# Mutating a nanobody against a gamma-glutamylcyclotransferase

The target is a glutathione-specific gamma-glutamylcyclotransferase from Hyphomicrobiaceae, or possibly one domain of it: MDLWIFGYGSLMWRPGFVFEESSRALLEGAHRELCCYSFIHRGTKSVPGLVLGLDKGGQCEGMAFRVPRRLDLDTRHYLKRRENMNNVYTAVKRPVKLLDGSGRTVLALSFLMGRHHRQYTGLLPLETQASIVRRSVGRAGPNIDYVVNTVQHLRRLGVHDARLEPLMAMLGHSVTKDCMLGGECAPARKGPAFDVARPLG

The starting nanobody, numbered sequentially along its chain, was: QVQLQESGGGLVQAGGSLRLSCKASGIKVEDLNTTWYRQAPGKERELVALIIGEMPLVTVDSVKGRFTISRDNVQNTVYLEMNNLKPEDTAVYYCNARDFESGGDYWGQGTQVTVSS

All structures and binding outcomes here were computed, and none was measured.

1. Phe100Trp with Gly103Asn was predicted to be a neutral change. Both mutations enlarged side chains in the binder's CDR3. Neither the starting design nor the variant could be placed reliably on the target, so there were no contacts to compare. The starting design remained the running best.

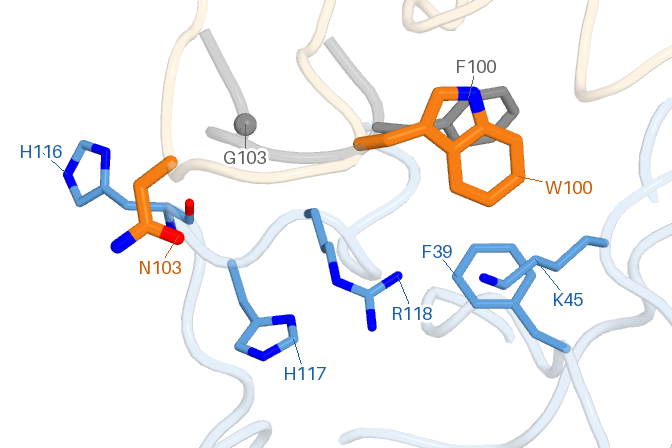
Phe100Trp and Gly103Asn near target Phe39, Lys45 and His116 to Arg118, with old side chains in gray, new ones in orange and target residues in blue. Only one of the repeated predictions is pictured each time, with dashes for its possible hydrogen bonds; the text goes by what most predictions agree on, which may be fewer bonds.

2. The variant with Glu54Arg and Leu57Trp was predicted to bind less strongly. It reversed one charge in CDR2 and added a bulky ring nearby. With no dependable model of the complex, the loss had no structural explanation, and neither mutation was kept.

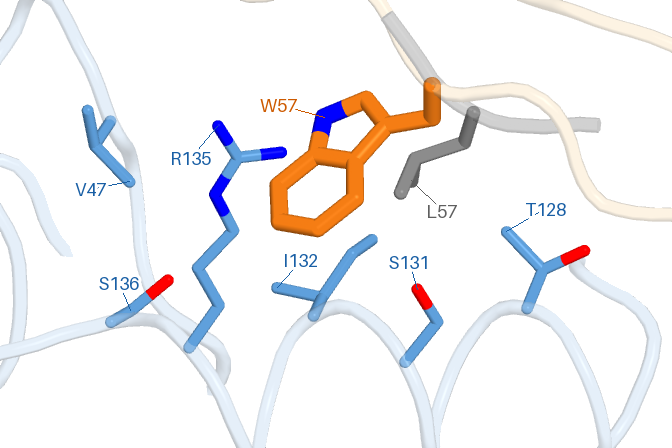
Leu57Trp beside target Thr128, Ser131, Ile132 and Arg135.

3. Under Met55Arg, the computed affinity moved downward. A flexible, hydrophobic CDR2 side chain had become positively charged. The binding position was still uncertain, so no particular contact could be blamed, and Met55 stayed.

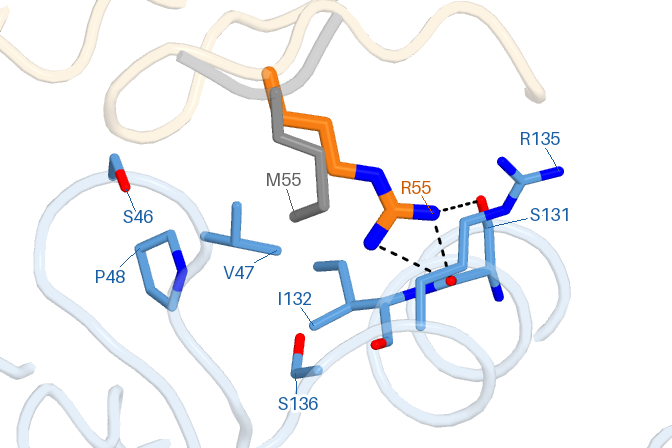
Met55Arg with target Val47, Pro48, Ile132 and Arg135.

4. Gly103Gln came out as a loser for predicted binding. Glycine allows backbone shapes that other residues resist, so glutamine may have restricted CDR3, though there was no reliable structure to check this against. The mutation was dropped.

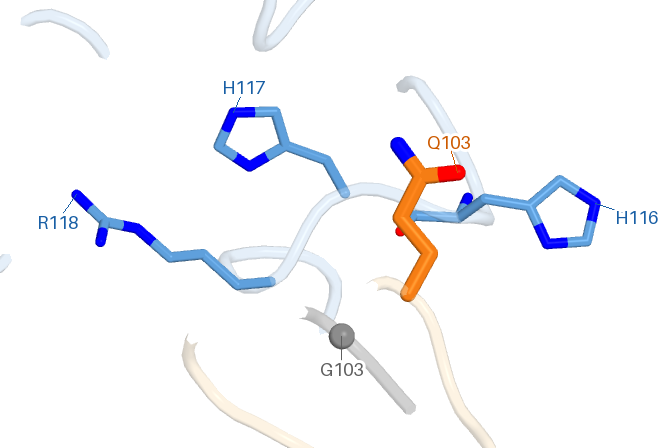
Gly103Gln near target His116, His117 and Arg118.

5. With Asn33His and Thr59Tyr, modelled binding got worse. The pair put rings in place of small polar side chains in CDR1 and CDR2. Again the complex was too uncertain to show why, and the starting design stood.

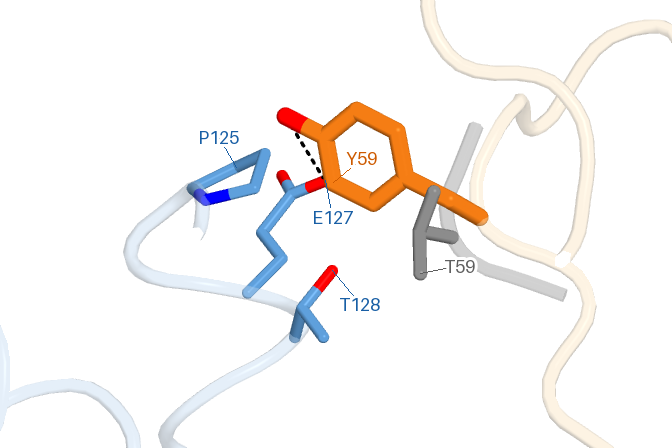
Thr59Tyr beside target Pro125, Glu127 and Thr128.

6. Asp99Ser was a predicted improvement. The nanobody now settled into a credible position, with Ser99 in CDR3 only grazing the target's Arg118. So faint a contact hardly explained the gain; removing the charge may instead have changed the loop's preferred shape. This variant became the running best.

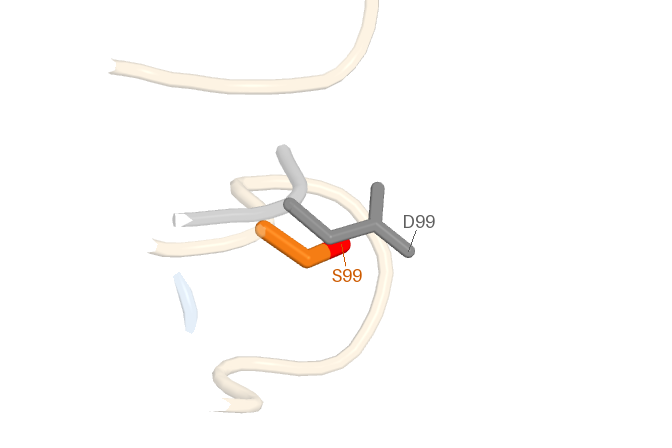
Asp99Ser, with no target residue close enough to be drawn.

7. The Arg98Asn variant was expected to bind much less strongly. Arg98, in CDR3, had brushed the target's Arg115 and Tyr120, and with asparagine the complex lost its defined arrangement. Arginine's reach or charge apparently mattered more than those light contacts suggested, and it was retained.

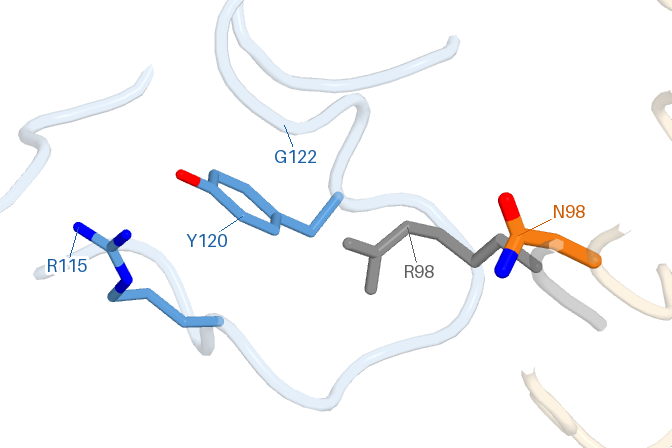
Arg98Asn with target Arg115, Tyr120 and Gly122.

8. Under Met55Glu, predicted affinity fell sharply. Met55 had rested against the target's Val47, Ile132 and Arg135, whereas the variant had no trustworthy placement. Glutamate might seem a natural partner for Arg135, but arginine had also fared poorly at position 55. The largely hydrophobic patch probably disfavored either charge, and methionine stayed.

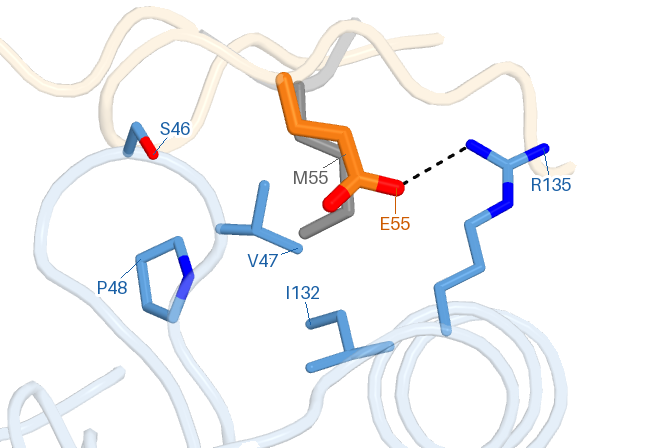
Met55Glu among target Val47, Pro48, Ile132 and Arg135.

9. Glu54Tyr with Gly103His was a loser for computed binding. Glu54 had lain against the target's Ser46, sharing a backbone-to-backbone hydrogen bond with it, while Gly103 had skimmed target residues His116 to Arg118. The variant could not be positioned reliably. Either new ring might have crowded its surroundings, and both were discarded.

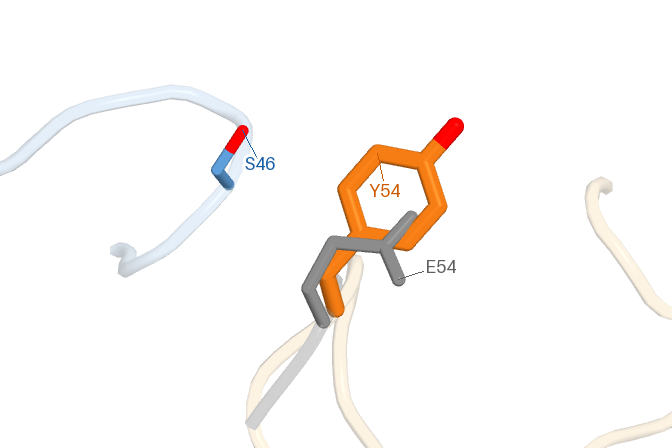
Glu54Tyr next to target Ser46.

10. With Ile52Met and Met55Leu, predicted binding got much worse. Ile52, in CDR2, had nestled against the target's Tyr37, Pro48 and Ile132, adjoining the patch covered by Met55. No clear binding position survived. Both mutations preserved hydrophobicity, which suggested that shape mattered at one or both sites. The running best was unchanged.

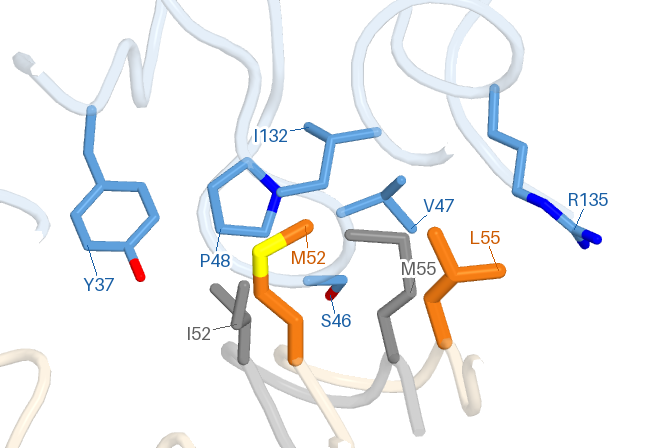
Ile52Met and Met55Leu with target Tyr37, Val47, Pro48, Ile132 and Arg135.

11. Gly53Gln with Gly103Thr was a large setback in the predictions. Gly53, in CDR2, had just reached the target's Lys45 and Ser46, and Gly103 had lain lightly against the loop holding target His116. The variant's placement was uncertain. Either glycine may have supplied needed room or flexibility, and both were retained.

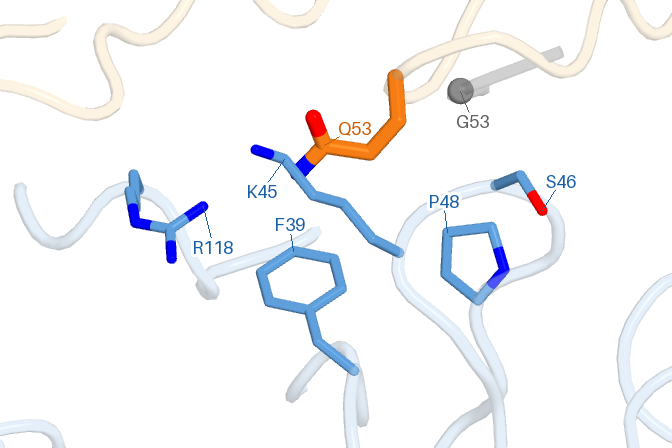
Gly53Gln near target Phe39, Lys45, Ser46 and Pro48.

12. The variant with Pro56Leu and Leu57Val was predicted to bind far less strongly. In CDR2, Pro56 had grazed the target's Arg135 and Leu57 had leaned on Ile132 of the same helix. The new complex was poorly defined. Losing proline's rigidity or leucine's reach could each have been responsible, and neither mutation was carried forward.

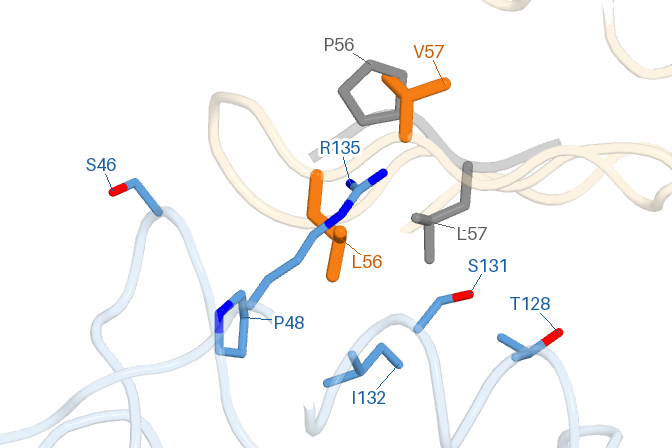
Pro56Leu and Leu57Val laid onto the earlier design's pose, near target Thr128, Ser131, Ile132 and Arg135.

13. Under Leu57Tyr and Phe100Leu, modelled affinity rose sharply. Where Leu57 had met only the target's Ile132, Tyr57 spread across Ser131, Ile132 and Arg135, although the binder's Met55 lost contact with Ile132. Phe100 had pressed against target Lys45, while Leu100 lightly touched Phe39 and Arg118. Tyrosine's broad ring plausibly suited the helix surface, but the credit could not be divided. Both mutations entered the running best.

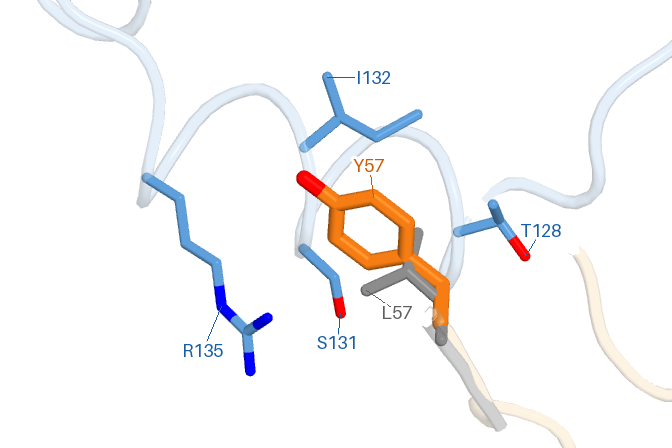
Leu57Tyr against target Thr128, Ser131, Ile132 and Arg135.

14. Thr59His was a loser for predicted binding. Thr59, in CDR2, had sat against the target's Thr128. Histidine met Pro125 and Glu127 instead, and the binder's Leu50 picked up a contact with Thr128. These new contacts apparently did not make up for threonine's compact fit, so Thr59 stayed.

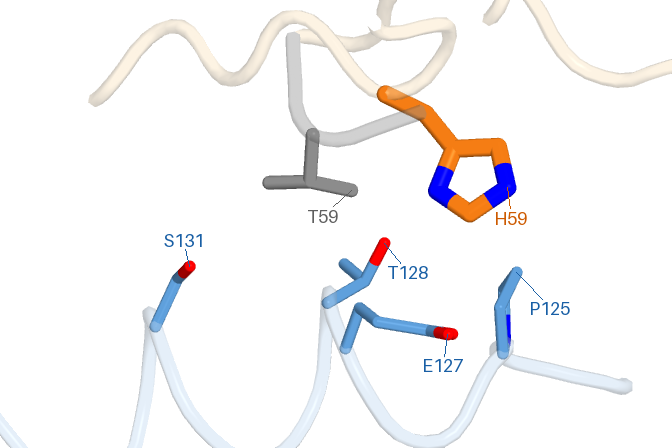
Thr59His with target Pro125, Glu127 and Thr128.

15. With Asn33Ala, computed binding got better. Asn33, in CDR1, had made only glancing contact with the target's Tyr37, whereas alanine sat snugly against it. The binder's Arg98 also gained hydrogen bonds to the backbones of target Arg115 and Tyr120, and settled against Tyr120. In exchange, binder Ile52 left target Ile132, and binder Tyr57 left target Arg135. A small nonpolar side chain probably let the nanobody seat more closely on Tyr37. This variant became the running best.

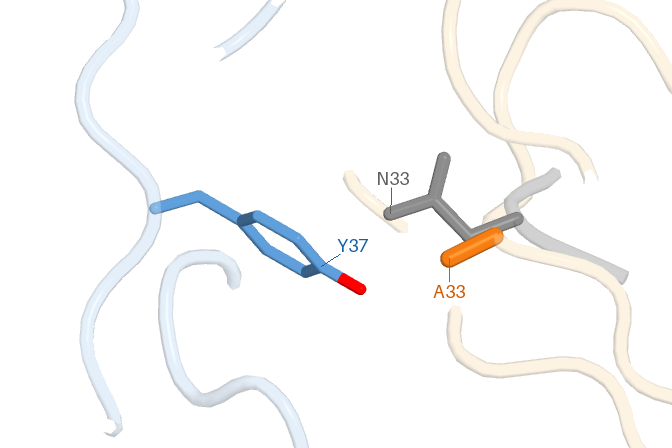
Asn33Ala beside target Tyr37.

16. Leu100Ala was a large predicted setback. In the running best, Leu100 lay against the target's Tyr37, and its backbone formed a hydrogen bond to Arg118. Alanine merely brushed target His116 to Arg118. The binder's Tyr57 regained target Arg135, but its Thr59 lost a contact with Glu127 and a hydrogen bond to Thr128. Such distant changes suggested that leucine's bulk helped orient the whole nanobody, and Leu100 was kept.

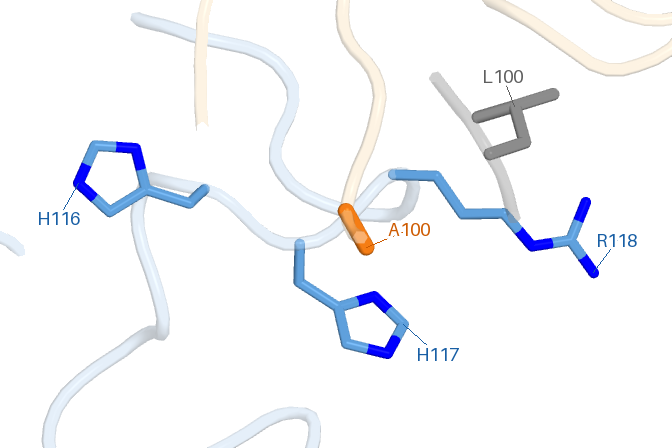
Leu100Ala near target His116, His117 and Arg118, with the old binder laid onto the new pose.

The best design overall was variant 15, carrying Asn33Ala, Leu57Tyr, Asp99Ser and Phe100Leu. It had a confidently modelled interface and was predicted to bind far better than the starting nanobody.

Its sequence was: QVQLQESGGGLVQAGGSLRLSCKASGIKVEDLATTWYRQAPGKERELVALIIGEMPYVTVDSVKGRFTISRDNVQNTVYLEMNNLKPEDTAVYYCNARSLESGGDYWGQGTQVTVSS

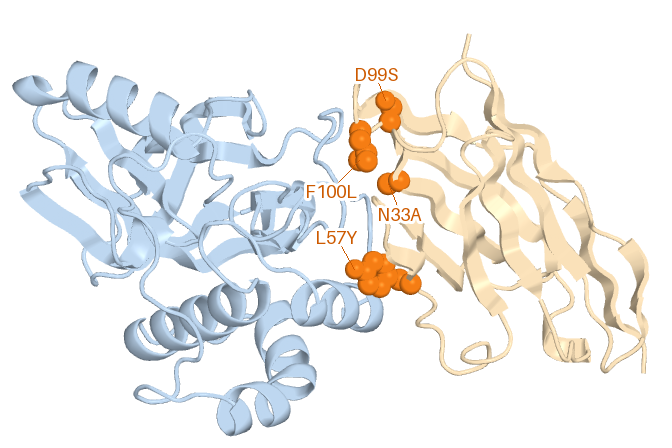
The whole final complex, with the target in pale blue, the binder in pale orange and the side chains that differ from the start as orange spheres.

The predictions favored a close, nonpolar fit around the target's Tyr37: a small alanine at binder position 33, isoleucine at 52 and leucine at 100. In CDR3, they favored the long Arg98, which reached the backbones of target Arg115 and Tyr120, and serine over aspartate at 99.

In CDR2, the preferred design had Met55 on target Val47 and Glu54 paired through its backbone with target Ser46. Along the target's helix, it had the aromatic Tyr57 over Ser131 and Ile132, and the small, hydroxyl-bearing Thr59 against Glu127 and Thr128. The binder's framework Leu47 added a contact with target Pro125, but was never varied.

The predictions argued against either charge at binder position 55, asparagine at 98, alanine at 100, histidine at 59 and glutamine at 103. They also leaned toward keeping Ile52, Gly53, Glu54 and Pro56, though more tentatively, because those residues were changed only alongside others.